Variants of a nanobody against a plasmid stabilization protein

The target is a plasmid stabilization protein from Flavobacteriaceae.

Target sequence: MRIIWSVLSEKSYLNIIEQLFDKWGIQIVEKFELQVNELLKNIKNHNHICPKSIVLDLHKCVVNKHISLIYRVSKKGNIEIVLLIFNQSQHIF

Starting nanobody, numbered sequentially along the chain: QLQLVESGGGLVQAGGSMRLSCAASRNVANFFVGWHRQAPGKQRELVAKILRRYTDYADSVKGRFTISRDNTKNTVYLQMNSLKVEDTAVYYCAAREPRSSKRYWGQGTQVTVSS

Structure prediction before any mutation:
């Protein structure tokens, strides 16, 4: 089982990192990075299954009170990261 | 891999200015790149950090130091103004990609501020 980052997820992650860095500095960025890593480890090890979104076959995980991560499970069982969003942004996920 | 080479250190009088350079062996446009310093008998501390156009500074250097980058030269700069004796330290360049725990360090450059 592998973690696969889409182009969109890499772009959204970097945009989030930039906004966190700009507003709160490096310590908050590093905390967020650890939170994502721990979440992905839990998903990979089947210790955590995030609820399905209202969009077909997508799971929405709360990373922290500001940010969520959207993933799907491929037919091969890989975890495909689709997008990261601020919880206050307008998305259909 | 990534190699970082610092330059521009030396001796300067208090109140003076100095610019440090960190030349990277490849493109670091999407890296966190920063300057840390270590004074004798003290722990290494973060001085300044840059990601793309965004910067962050230690309180002790805000308003005196400016970090900047030139991606065409794969080089990050630290402009140090209004230098104080307490700025005396070995200055190290460090870089890492977002999401990665792997951090690359340069060998350091000595900055000595005399009164």
């Amino acid at each position: 089982m592998r973690i696969i980052w889409s182009v969109l997820s890499e772009k959204s992650y970097l945009n989030i990192i930039e906004q966190l860095f700009d507003k709160w500095g490096i310590q908050i960025v590093e905390k967020f990075e650890l939170q994502v890593n721990e979440l992905l480890k839990n998903i990979k090890n089947h210790n955590h299954i995030c609820p399905k979104s209202i969009v077909l076959d997508l799971h929405k995980c709360v990373v922290n009170k500001h940010i969520s991560l959207i993933y799907r499970v491929s037919k091969k069982g890989n975890i495909e990261i689709v997008l990261l969003i601020f919880n206050q942004s307008q998305h259909i996920f | 891999q990534l190699q970082l080479v610092e330059s521009g250190g030396g001796l300067v009088q208090a109140g003076g200015s100095m610019r440090l350079s960190c030349a990277a062996s490849r493109n670091v446009a999407n890296f966190f790149v920063g300057w840390h310093r270590q004074a004798p008998g003290k722990q290494r501390e973060l001085v300044a950090k840059i990601l793309r156009r965004y910067t962050d500074y230690a309180d002790s250097v805000k308003g005196r130091f400016t970090i900047s980058r030139d991606n065409t030269k794969n080089t990050v700069y630290l402009q140090m103004n209004s230098l104080k004796v307490e700025d005396t330290a070995v200055y190290y360049c460090a870089a890492r990609e977002p999401r990665s725990s792997k951090r690359y360090w340069g060998q350091g450059t000595q900055v000595t501020v005399s009164s």

Every structure and binding outcome here is a computed prediction, and none comes from measurement.

1. Is D56->Q, in the nanobody's CDR2, good or bad for binding? Good, by prediction. D56 rests on target F21 and hydrogen bonds to the backbone of target I26. Q56 does the same and also reaches target G25. The extra reach may help, as may shedding a negative charge near an acidic surface. This mutant becomes the baseline.

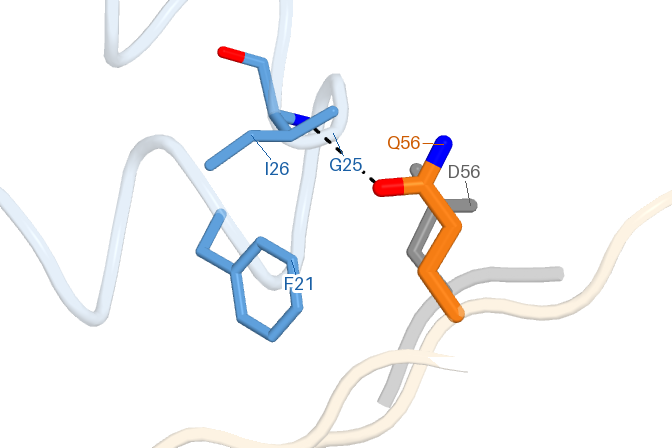
D56->Q beside target F21, G25 and I26, with the old side chain gray, the new one orange and target residues blue. Dashes in these pictures mark polar contacts in a single prediction; some don't hold up in repeat predictions, and the text doesn't count them.

2. Would R99->Y, in CDR3, be a gain or a loss? A large predicted loss. R99 lies against target W5 and Y13, forms a salt bridge with target E10, and hydrogen bonds through its backbone to target E33. With tyrosine, the nanobody cannot be placed reliably. A neutral ring probably makes a poor substitute for a long, flexible, positive side chain. R99 stays.

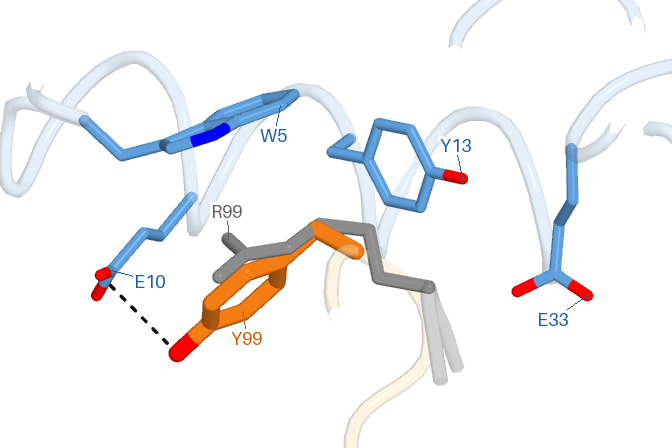
R99->Y with target W5, E10, Y13 and E33.

3. Is the mutant with R52->F in CDR2 and R99->M better than the baseline, worse, or the same? Far worse, as modelled. These changes remove the charges that pair binder R52 with target E18 and binder R99 with target E10, and no dependable pose emerges. The lost salt bridges are a plausible cause, though the blame cannot be divided between the changes. Neither is kept.

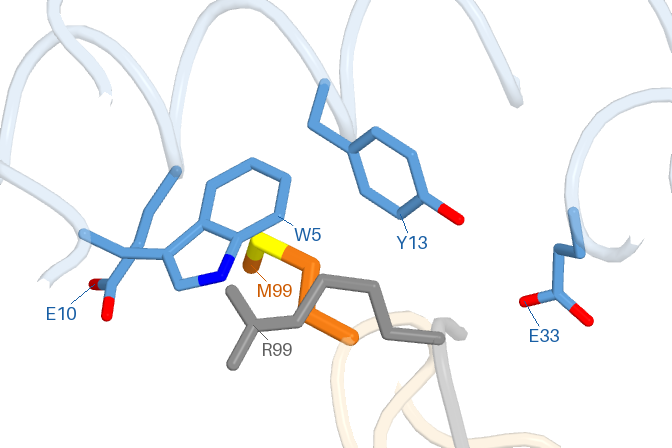
R99->M with target W5, E10, Y13 and E33.

4. Good or bad for binding: Y54->R, in CDR2? Good, and by a large predicted margin. Y54 touches target E18, F21 and D22, which lie along one face of a helix. Arginine preserves that packing and adds salt bridges to E18 and D22. Its hydrocarbon stem seems to suit the ring, and its charged tip the flanking acids. R54 joins the baseline.

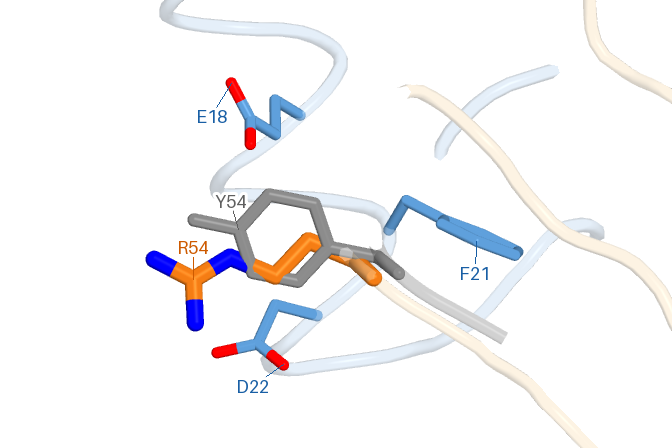
Y54->R with target E18, F21 and D22.

5. Would F32->T, in CDR1, bring a gain or a loss? A large loss is predicted. F32 covers a hydrophobic patch made of target I17, F21, I26 and V29, and the threonine mutant has no trustworthy bound arrangement. The small, partly polar side chain probably cannot bury that patch as a phenyl ring does. The baseline keeps F32.

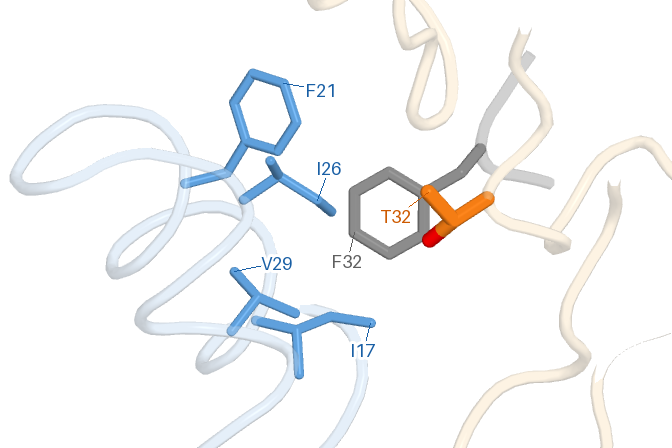
F32->T with target I17, F21, I26 and V29.

6. With R54->I and R99->K together, is binding better, worse, or the same? It is expected to be worse. K99 reproduces the contacts of R99, including the salt bridge to target E10. I54 still touches target F21 and D22, but loses contact with target E18 and forms no salt bridge. That points toward position 54, although neither change is tested alone. Both are dropped.

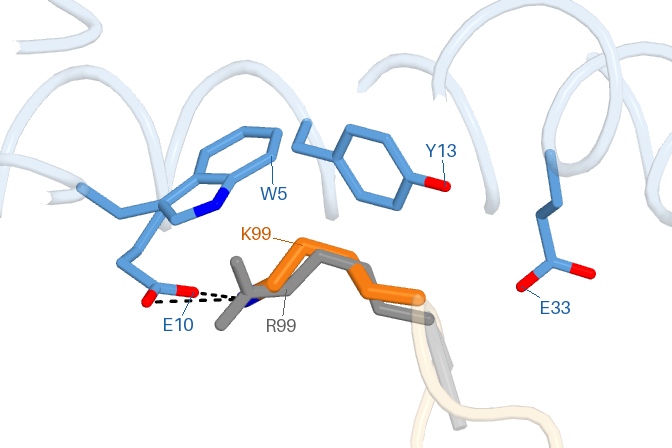
R99->K with target W5, E10, Y13 and E33.

7. Is Q56->I good or bad for binding? Very bad, in the prediction. I56 touches target F21 and I26 but gives up the contact with target G25 and the hydrogen bond to the I26 backbone. The effects spread: binder K49 leaves target F21 and I26, and binder F32 leaves target I17. New contacts from binder P98 to target I17 and from the binder R99 backbone to target N37 do not make up the difference. Isoleucine branches close to the backbone, which may force a poorer fit. Q56 stays.

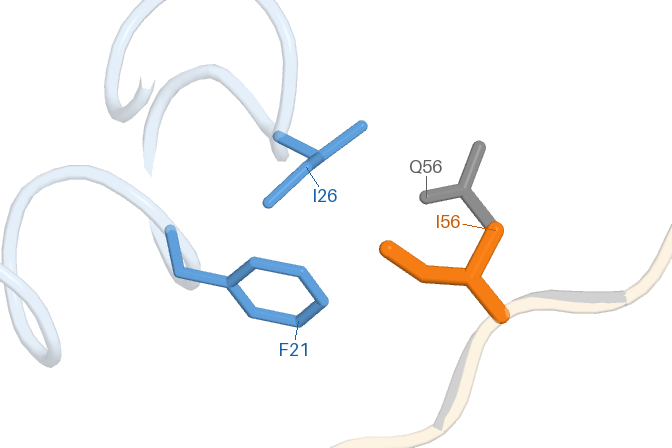
Q56->I with target F21 and I26, the old binder overlaid on the new pose.

8. Would F31->W in CDR1 with L51->F in CDR2 be a gain or a loss? A predicted gain. Binder position 31 makes no lasting target contact before or after, and F51 meets target I17, E18 and F21 just as leucine does. Nearby, binder R52 gains a hydrogen bond to target N15, and binder P98 settles against target L14 and I17. The larger ring at 51 may fill the interface better, but an indirect effect of W31 cannot be excluded. Both changes enter the baseline.

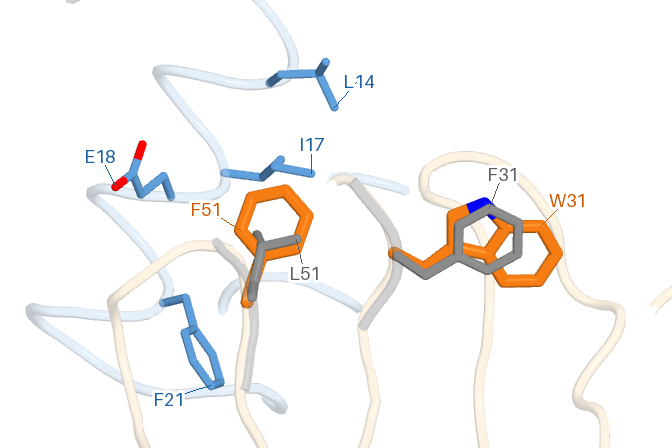
L51->F and F31->W with target L14, I17, E18 and F21.

9. How does Q56->M with R96->Y, in CDR3, compare with the baseline? About the same in predicted binding. M56 lies against target F21 and I26 without glutamine's hydrogen bond. Y96 trades a salt bridge with target E33 for a hydrogen bond and packing, while binder P98 loses target I17. Each change may be tolerated, or their effects may cancel. The baseline stands.

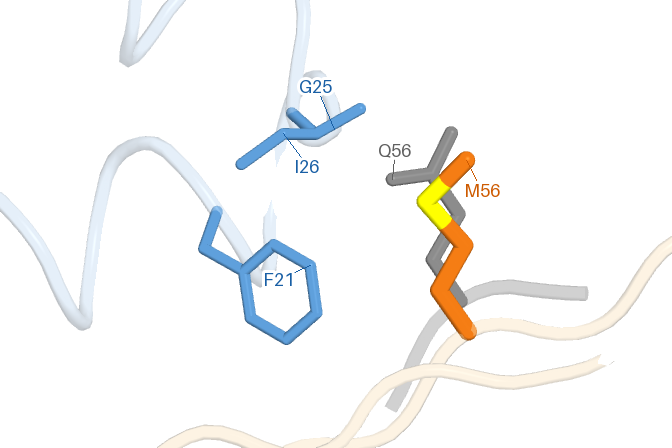
Q56->M with target F21, G25 and I26.

10. Good or bad for binding: F32->K with R96->Y? Very bad, as computed. No reliable complex is found, so the new contacts are unknown. Y96 is tolerated in mutant 9, which casts suspicion on K32. Lysine would bring a charge to the hydrophobic patch that F32 covers, and burying an unpaired charge is costly. Neither change is kept.

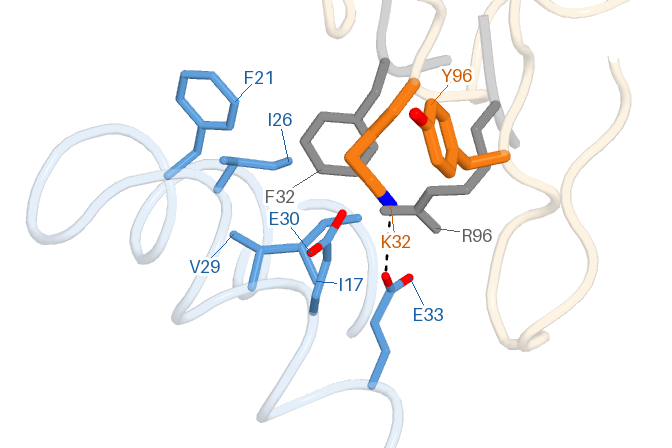
F32->K and R96->Y with target I17, F21, I26, V29, E30 and E33.

11. Is F51->H a gain or a loss? A loss, by prediction. H51 touches the same target residues as F51, namely I17, E18 and F21, so the contacts alone do not explain the result. Histidine's smaller, more polar ring is perhaps a poorer partner for the isoleucine and phenylalanine there. F51 stays.

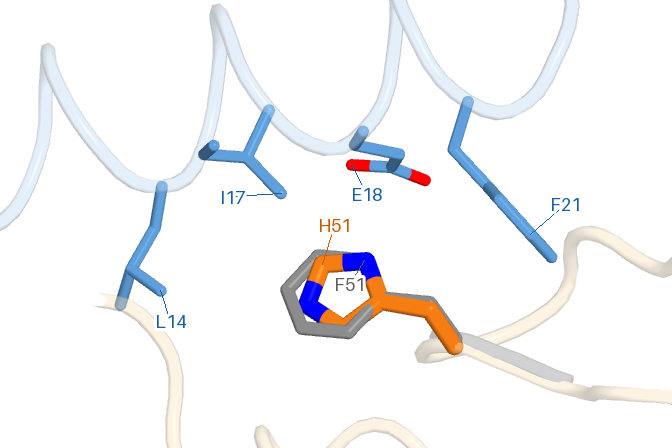
F51->H with target L14, I17, E18 and F21.

12. Is the F51->S mutant better, worse, or the same? Far worse in modelled binding. S51 hydrogen bonds to target E18 and still touches target F21, but loses target I17. Binder N30 and R52 leave target L14, and R52 loses its bond to target N15. Other polar contacts appear: the backbones of binder R52 and R53 bond to target E18, and binder R96 pairs with target E30. These apparently cannot replace buried hydrophobic surface, and the baseline keeps F51.

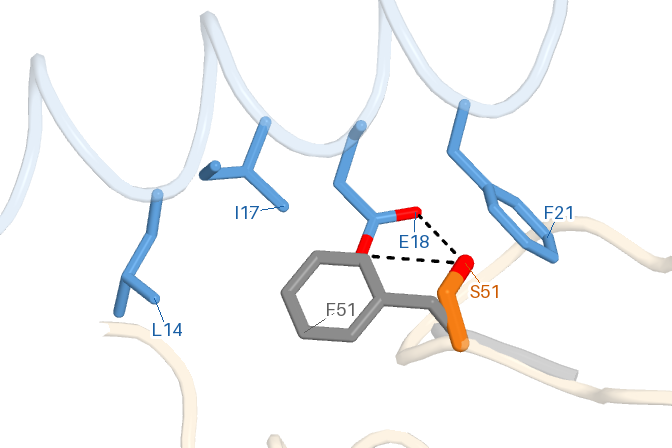
F51->S with target L14, I17, E18 and F21.

13. Are F32->E and Q56->M together good or bad for binding? The prediction is very bad. The nanobody has no convincing placement on the target. Since M56 is tolerated in mutant 9, E32 is the likelier cause. It removes the ring from the hydrophobic patch and brings a negative charge toward an already acidic surface. Both changes are discarded.

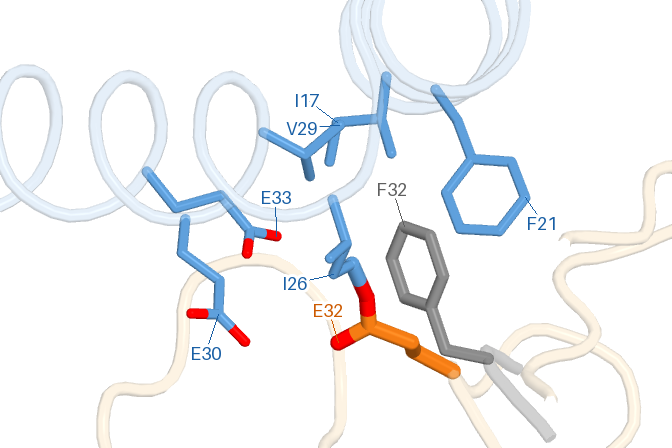
F32->E with target I17, F21, I26, V29, E30 and E33.

14. Would K49->E, in CDR2, be a gain or a loss? Neither one, as predicted binding is about the same. Both side chains lean on target F21 and I26, which suggests that position 49 uses its hydrocarbon portion more than its charge. Binder Q56 shifts its hydrogen bonding from the backbone of target I26 to that of target F21 and D22. The baseline retains K49.

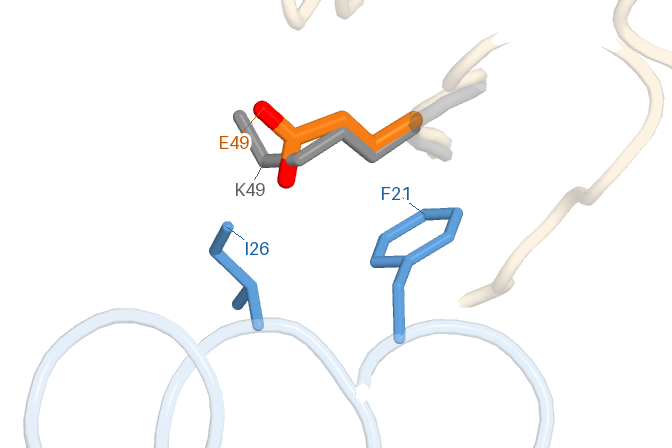
K49->E with target F21 and I26.

15. Is R54->A with K102->Y, in CDR3, better, worse, or the same? About the same, as computed. Binder position 102 has no steady target contact in either form. A54 still touches target F21 and D22 but loses the salt bridges to target E18 and D22. Neighbouring binder R53 now engages E18 with a salt bridge and a backbone hydrogen bond. This possible compensation, not seen in mutant 6, may explain why losing R54 costs so little here. Binder R52 also leaves target L14, and binder Q56 moves its hydrogen bond to the target F21 backbone. Neither change is adopted.

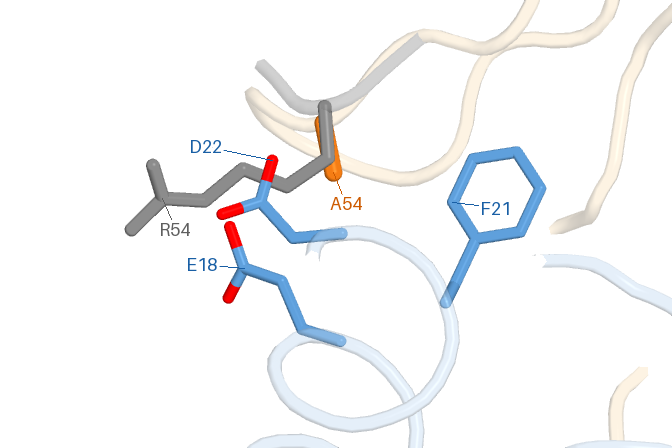
R54->A with target E18, F21 and D22.

16. Good or bad for binding: K49->I with Q56->L? Neither good nor bad, by prediction. I49 keeps the contacts with target F21 and I26, and L56 keeps target F21 and G25 without the hydrogen bond, while binder R52 loses target L14. With leucine and methionine both tolerated at 56 in paired changes, isoleucine's trouble there looks more like a matter of shape than of a missing bond. The baseline stands.

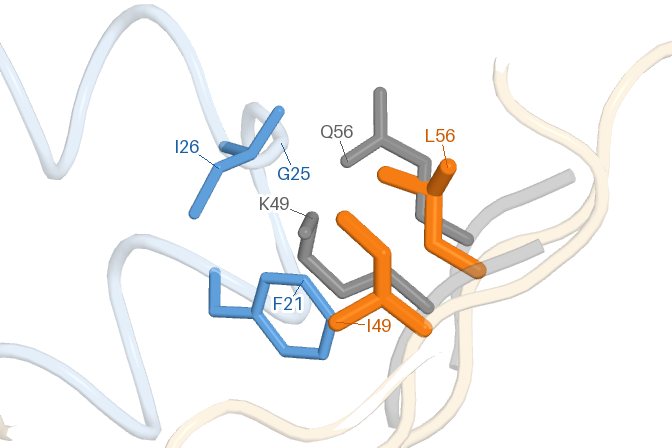
Q56->L and K49->I with target F21, G25 and I26.

The best design overall is mutant 8, which carries F31->W, L51->F, Y54->R and D56->Q. It is predicted to bind far better than the start, and its interface is modelled with confidence.

Final sequence: QLQLVESGGGLVQAGGSMRLSCAASRNVANWFVGWHRQAPGKQRELVAKIFRRRTQYADSVKGRFTISRDNTKNTVYLQMNSLKVEDTAVYYCAAREPRSSKRYWGQGTQVTVSS

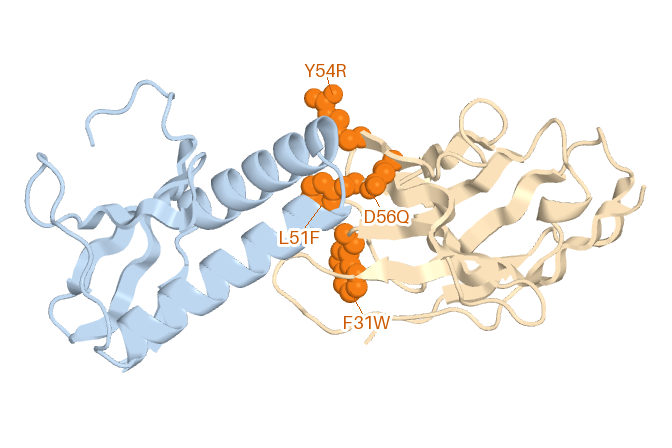
The whole final complex, with the target pale blue, the binder pale orange and side chains that differ from the start as orange spheres.

The predictions favor a binder that covers the hydrophobic patch of target I17, F21, I26 and V29 and meets the surrounding acids with positive charge. Phenylalanine fares best among the residues tried at binder positions 32 and 51. Small or polar side chains are to be avoided at both, as are charged ones at 32.

Around that patch, the favored design pairs binder R54 with target E18 and D22, although binder R53 may partly stand in. Binder position 99 appears to need a long, positive side chain for target W5, Y13 and E10, since both mutants that neutralize it fare very poorly. Binder R52, R96 and R103 pair with target E18, E33 and E30 respectively, but their individual worth is not isolated.

At binder position 56, the predictions prefer glutamine to aspartate, appear to accept methionine or leucine, and strongly disfavor isoleucine. Position 49 is more forgiving, provided, it seems, that the side chain still rests against target F21 and I26.